The target is a bacterial nucleotidyltransferase.

Target sequence: MSTEVRWHYRFRNFSRAYTLLREALEREVAELNELEREGVIQRFEYTFELAWLTLKDRLEYDGVVLATVTPRNVIREAFAAKLITDGAAWTDMLTDRNLMSHTYDFARFETVIENIRNRYLALLDDLYQRFGLEALE

Starting nanobody, numbered sequentially along the chain: QVQLQESGGGLVEAGGSLRLSCLGSGLLSGLLLLGWFRQAPGKEREFVASIGKFSGRTNYADSVKGRFTISRDNAKNTVYLQMSSLKPEDTAVYYCAGLDPYVNAVWGQGTQVTVSS

The two are predicted to dock like this:
């Protein structure tokens, strides 16, 4: 009988989404057409969703009782638990993800894609490497 | 399927240097995280260094920081561990390992490093 720990399963899904997002961003933002930019945003939203859910599942696995299960509260608790180190950057990432869900302003999409490449990918890299190292140990 | 094979181990005097190589027999580029681990006789395997495919970010165990450098050469399908200022405590079998997008681990067979005083 094999029972996979819930956060391991979530992290595997995150790893796959993270890989696809990183591959989509191998080209420069200026070289992406409008459909490709929308695709990057969708991959980012999906990858971010799996990131905070991985953190949620890990916190619960570690015995943390979450009074409220929202991305903002999970990020706060993950920072307090030292699962992530740059809480302000994670909060900014959440804000930009929420903004994408409520706007059709393509100029803002370009700015968000630049932030994903230059700032938010590093946060996702850190999450991957932290939990990936645990999978190797 | 990727297979990993280490080389470059051997006997070296304390203070000396060695470079370990880890050759992939498949697409090393399919491994998102690559690293080196080591195991001394009678001890548990311990983390030494890692490098991420996309970020290029390296991470090191405290015991080797400043002395060891991990690097990756995708054209040669190889990851390296440059070791300097070697100490007898570094004596171990060194293993190359990697993690694919599905969080599957791949391990090499190991190479012996012996540091004499």
């Amino acid at each position: 009988m094999s029972t996979e720990v819930r956060w391991h399963y979530r992290f595997r899904n995150f790893s796959r989404a993270y890989t696809l997002l990183r591959e989509a961003l191998e080209r420069e933002v200026a070289e992406l057409n409008e459909l490709e930019r929308e695709g990057v945003i969708q991959r980012f939203e999906y990858t971010f969703e799996l990131a905070w859910l991985t953190l949620k599942d890990r916190l619960e696995y570690d015995g943390v009782v979450l009074a409220t299960v929202t991305p903002r509260n999970v990020i706060r608790e993950a920072f307090a638990a030292k699962l992530i180190t740059d809480g302000a950057a994670w909060t900014d990432m959440l804000t930009d993800r929420n903004l994408m869900s409520h706007t059709y302003d393509f100029a803002r999409f370009e700015t968000v894609i630049e932030n994903i490449r230059n700032r938010y990918l590093a946060l996702l890299d850190d999450l991957y490497q932290r939990f990936g190292l645990e999978a190797l140990e | 399927q990727v297979q990993l094979q280490e080389s470059g181990g051997g006997l070296v005097e304390a203070g000396g240097s060695l470079r370990l190589s880890c050759l992939g027999s498949g697409l090393l580029s399919g491994l998102l995280l690559l690293g080196w681990f080591r195991q001394a006789p009678g001890k548990e395997r311990e983390f030494v260094a890692s490098i991420g495919k996309f970020s290029g970010r390296t991470n090191y165990a405290d015991s080797v920081k400043g002395r060891f450098t991990i690097s990756r050469d995708n054209a040669k399908n190889t990851v390296y561990l440059q070791m300097s200022s070697l100490k007898p405590e570094d004596t171990a079998v060194y293993y190359c390992a990697g993690l694919d997008p599905y969080v599957n681990a791949v391990w090499g067979q190991g190479t012996q490093v012996t540091v004499s005083s």

All structures and effects on binding described here are computed, not measured.

## Step 1: S55E

Binder Ser55, in CDR2, rests against the target's Asp125 and hydrogen-bonds to its Gln129. With S55E, the complex is predicted to be about as stable as before. The glutamate forms a salt bridge with target Arg22 but sits near the like-charged Asp125, so attraction and repulsion may cancel. Ser55 stays.

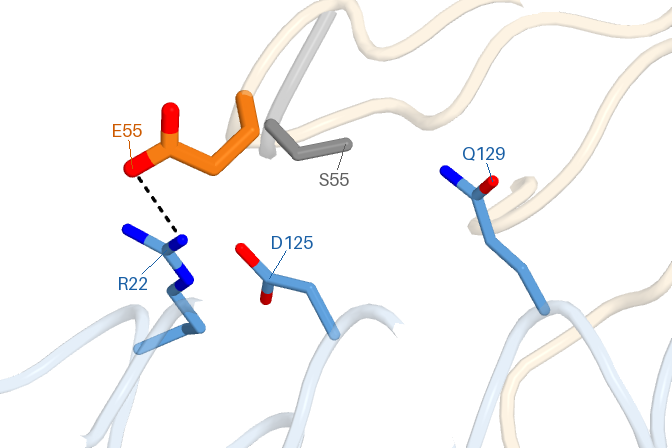
S55E with target Arg22, Asp125 and Gln129, showing the old side chain in gray, the new one in orange and target residues in blue. Here and below, any dashes link polar atoms that lie close in one sampled model; only those that persist from model to model count as bonds in the text.

## Step 2: Y102D

Binder Tyr102, in CDR3, lies against target Arg16 and makes a backbone hydrogen bond to Arg12. Predicted affinity following Y102D turns out higher. Aspartate keeps the backbone bond and forms a salt bridge with Arg16, while binder Leu33 picks up target Tyr128. A short polar partner probably suits the arginine better than a ring does. This variant becomes the current lead.

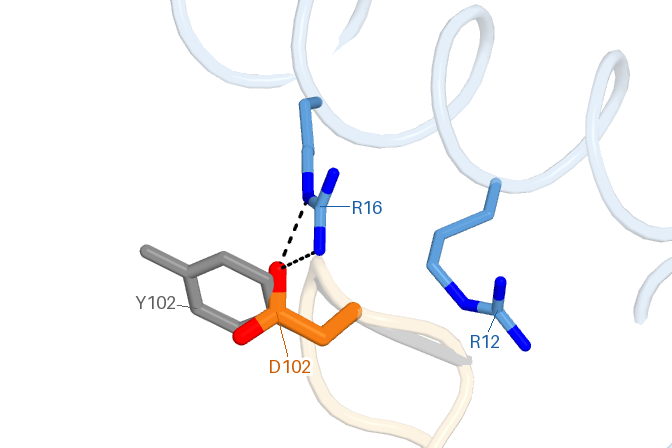
Y102D with target Arg12 and Arg16.

## Step 3: G98Q

Binder Gly98, in CDR3, only grazes target Leu136. The modelled interaction of the G98Q variant loses a great deal of strength against the current lead. Glutamine adds no real contact. Elsewhere the binder gains contacts with target Glu23 and Glu137, while its CDR2 loses packing on Tyr18 and Asp125. A side chain here may disturb how the loops sit, and Gly98 is kept.

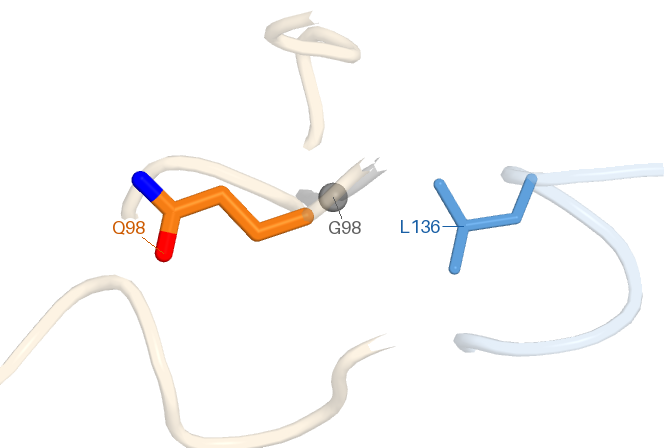
G98Q with target Leu136.

## Step 4: L32I and G98V

Binder Leu32, in CDR1, packs against target Thr19 and Tyr128, and Gly98 is at the edge of Leu136. With L32I and G98V, expected affinity for the target decreases sharply. Ile32 trades Thr19 for Tyr18, and Val98 still hardly reaches Leu136. A second poor result with Gly98 replaced suggests little room there, though the two mutations cannot be separated. Both are dropped.

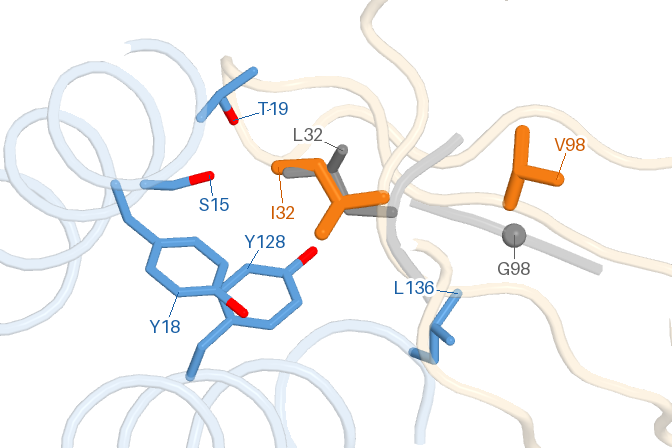
L32I and G98V with target Ser15, Tyr18, Thr19, Tyr128 and Leu136.

## Step 5: G30V and P101K

Binder Gly30, in CDR1, has no consistent target contact. Pro101, in CDR3, touches target Thr19 and makes a backbone hydrogen bond to Ser15. Checked in silico, G30V with P101K looks like an upgrade. Val30 also lacks a steady contact, and Lys101 keeps both of proline's while bringing a like charge near target Arg16. Binder Leu32 shifts from Thr19 to Tyr18.

These contacts do not explain the gain, and neither mutation can be credited alone. Both enter the current lead.

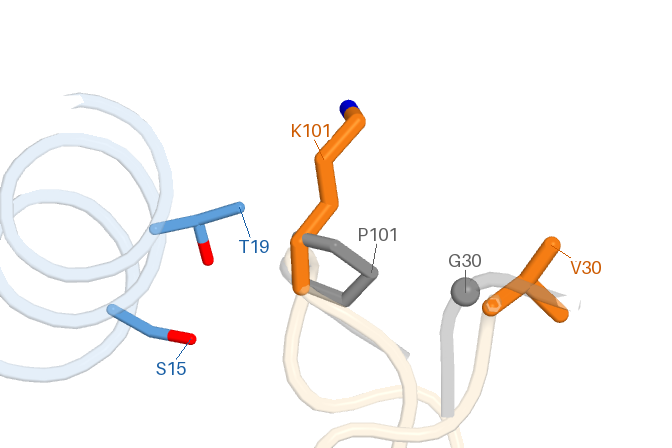
G30V and P101K with target Ser15 and Thr19.

## Step 6: K101E and D102E

Binder Lys101 contacts target Ser15 and Thr19 close to Arg16, which pairs with binder Asp102. Following K101E and D102E, the binder is predicted to bind much less tightly. Glu101 retains the Ser15 and Thr19 contacts. Glu102 has a backbone bond to target Arg12 but no salt bridge, and CDR1 loses packing on Tyr18 and Tyr128. Extra negative charge is evidently not enough near these arginines, perhaps because side-chain reach matters too. The pair is set aside.

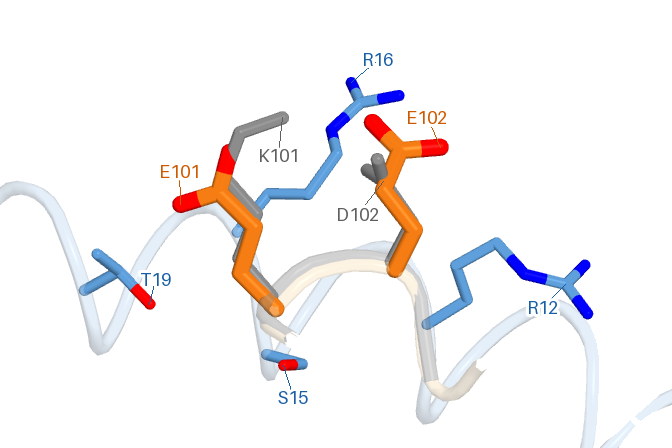
K101E and D102E with target Arg12, Ser15, Arg16 and Thr19.

## Step 7: D100R

Binder Asp100, in CDR3, has only marginal contact with target Ser15 and Tyr128. If the binder acquires D100R, the modelled complex is less stable. Arginine engages neither residue any better, and the Asp102 salt bridge to target Arg16 disappears, along with Leu32's contact with Tyr18. Asp100 may help position the loop, and it is retained.

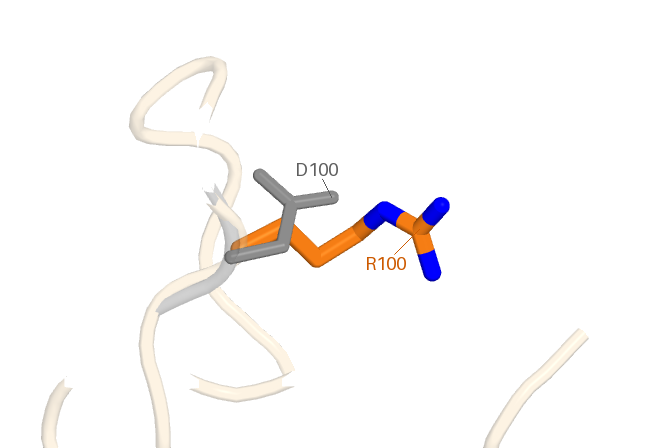
D100R, with no target residue close enough to be drawn.

## Step 8: D102N

Binder Asp102 forms a salt bridge with target Arg16. Computed affinity following D102N turns out essentially unchanged. Asparagine hydrogen-bonds to the same arginine, suggesting that a short side chain able to accept a hydrogen bond matters more than the charge. The current lead keeps Asp102.

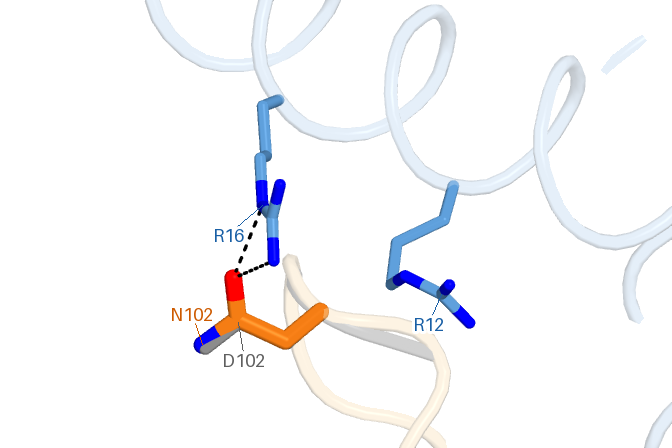
D102N with target Arg12 and Arg16.

## Step 9: L33Q

Binder Leu33, in CDR1, sits against Tyr128, Gly132 and Leu133 on a target helix. The predicted interaction of the L33Q variant is far weaker than that of the current lead. Glutamine touches Gln129 and Leu133 but leaves Tyr128 and Gly132, and binder Leu32 and Phe54 also lose contacts. A polar amide is probably a poor match for this largely nonpolar patch. Leu33 remains.

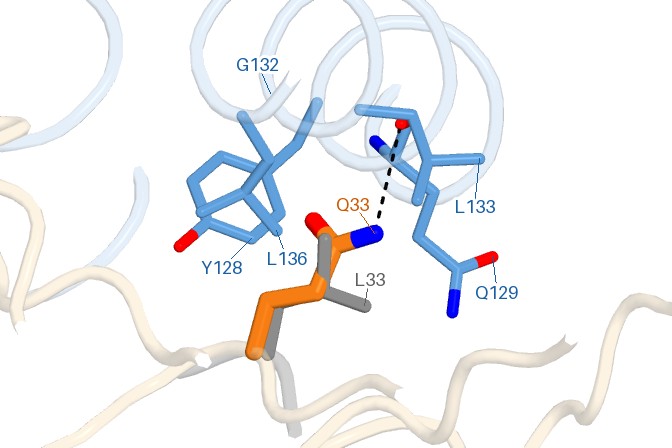
L33Q with target Tyr128, Gln129, Gly132, Leu133 and Leu136.

## Step 10: L33S

L33S replaces the same binder leucine, which covers target Tyr128, Gly132 and Leu133. This variant's computed affinity falls steeply. The model cannot place the binder reliably, so no new contacts can be described. Together with the glutamine result, this suggests that the position needs hydrophobic bulk. Serine is not adopted.

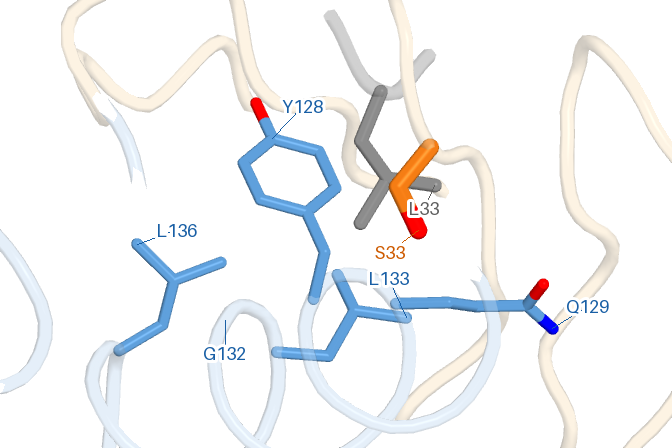
L33S with target Tyr128, Gln129, Gly132, Leu133 and Leu136.

## Step 11: D102W and V103Y

In CDR3, binder Asp102 pairs with target Arg16, and Val103 nestles against Phe11 and Arg12. In silico, D102W with V103Y looks like a major downgrade. Trp102 lies on Arg16 without a salt bridge, and Tyr103 adds target Ala135 to valine's contacts. Binder Lys101 loses its backbone bond to Ser15, while Leu32 and Phe54 lose packing. Two large rings may crowd the loop, though either could be responsible. Neither is carried forward.

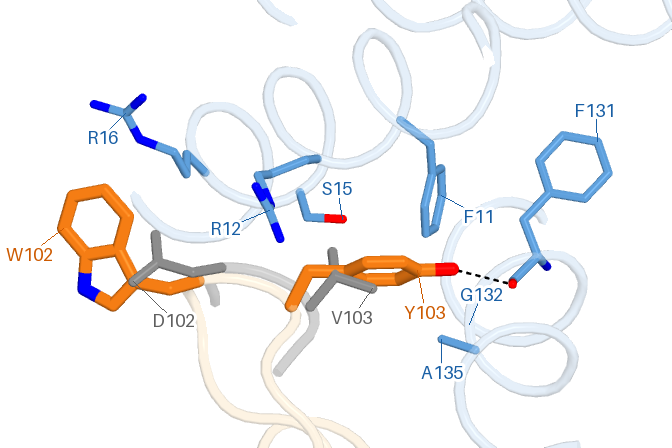
D102W and V103Y with target Phe11, Arg12, Ser15, Arg16, Phe131, Gly132 and Ala135.

## Step 12: N59T

Binder Asn59, in CDR2, just brushes target Gln129. Following N59T, the binder is expected to bind about as tightly as the current lead. Threonine is equally peripheral, which likely explains why exchanging small polar residues matters so little. Asn59 stays.

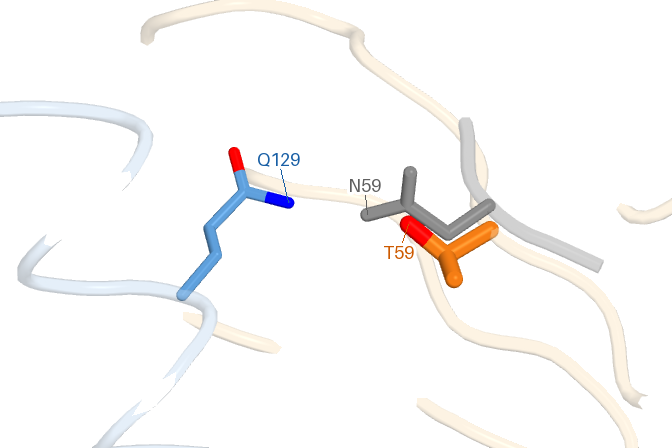
N59T with target Gln129.

## Step 13: G52L

Binder Gly52, in CDR2, makes only slight contact with target Gln129. Assuming the binder acquires G52L, the complex is predicted to be more stable. Leucine packs against target Asp125, Tyr128 and Gln129. Binder Asn59 now also rests on Gln129, while Ser55 gives up its packing and hydrogen bond. Leucine appears to fill a gap along the helix with nonpolar surface, and it joins the current lead.

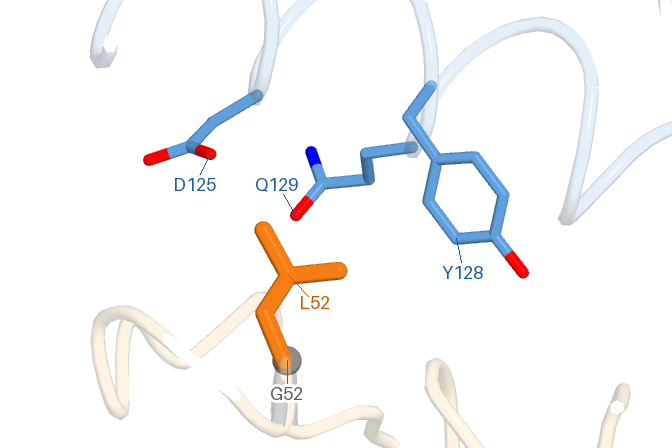
G52L with target Asp125, Tyr128 and Gln129.

## Step 14: L52R

Binder Leu52 lies across target Asp125, Tyr128 and Gln129. Predicted affinity following L52R turns out much lower. Arginine forms a salt bridge with Asp126 and hydrogen-bonds to Gln129 and the Asp125 backbone, but it no longer touches Tyr128. The polar bonds probably cannot repay the lost packing and the cost of removing water from a charged group. Leu52 is kept.

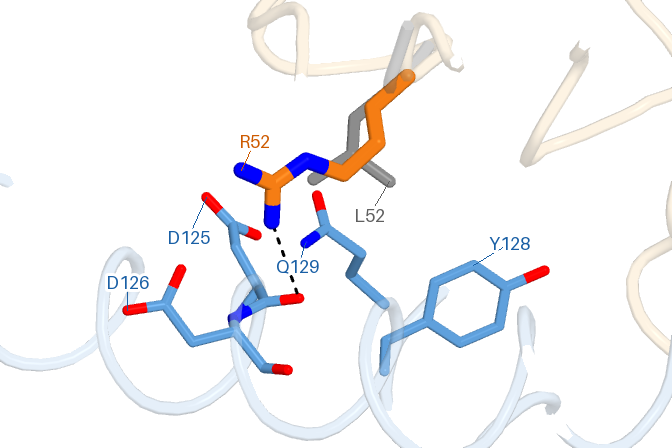
L52R with target Asp125, Asp126, Tyr128 and Gln129.

## Step 15: S55I and A105V

Binder Ser55 now only skims target Arg22 and Asp125, and Ala105, in CDR3, scarcely meets Leu136. With S55I and A105V, the modelled interaction loses strength against the current lead. Ile55 remains marginal. Val105 packs on Leu136, but binder Trp107 loses that contact, and Leu33 and Asn59 come off Tyr128 and Gln129. The added bulk may displace existing packing, although the effect cannot be assigned to one mutation. Both are discarded.

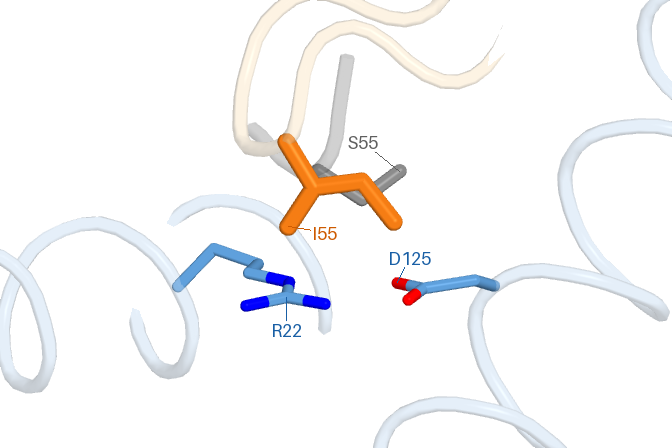
S55I with target Arg22 and Asp125.

## Step 16: R57E

Binder Arg57, in CDR2, forms a salt bridge with target Asp126. The R57E variant's predicted affinity is roughly maintained. Glutamate replaces the bridge with a like-charge pairing, so the bridge seems to contribute little, perhaps because water screens it. The current lead keeps Arg57.

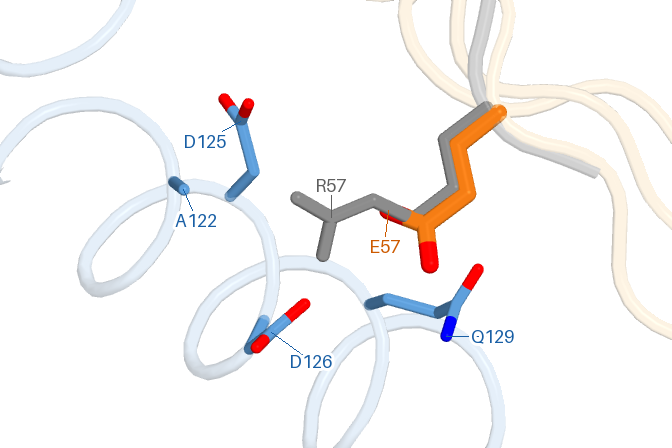
R57E with target Ala122, Asp125, Asp126 and Gln129.

## Final design and what the target favors

The best design carries G30V, G52L, P101K and Y102D. It is predicted to bind far better than the starting nanobody, with a confidently modelled interface.

Final sequence: QVQLQESGGGLVEAGGSLRLSCLGSGLLSVLLLLGWFRQAPGKEREFVASILKFSGRTNYADSVKGRFTISRDNAKNTVYLQMSSLKPEDTAVYYCAGLDKDVNAVWGQGTQVTVSS

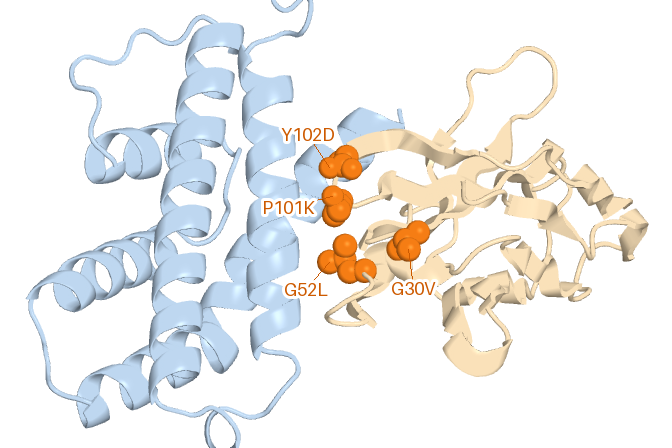
The final complex, with the target in pale blue, the binder in pale orange and side chains that differ from the start as orange spheres.

The predictions favor nonpolar coverage of the target helix from Asp125 to Leu136, especially around Tyr128. Leucine is preferred at binder positions 33 and 52, where the polar replacements tried are very costly. Binder Phe37, Phe47, Leu99 and Trp107 extend this coverage, and Leu32 and Phe54 reach target Tyr18, though none of these is tested alone.

At the target's Phe11 to Thr19 stretch, the predictions favor a short hydrogen-bond acceptor, aspartate or asparagine, at binder position 102 facing Arg16. Backbone bonds to target Arg12 and Ser15 and packing by binder Val103 accompany it. Val30 and Lys101 are supported only as a pair.

The models argue against replacing binder Gly98, putting arginine at 100, or installing paired glutamates at 101 and 102 or paired aromatics at 102 and 103. The single mutations tried at 55, 57 and 59 make little predicted difference, and a new salt bridge is not in itself a sign of a better design.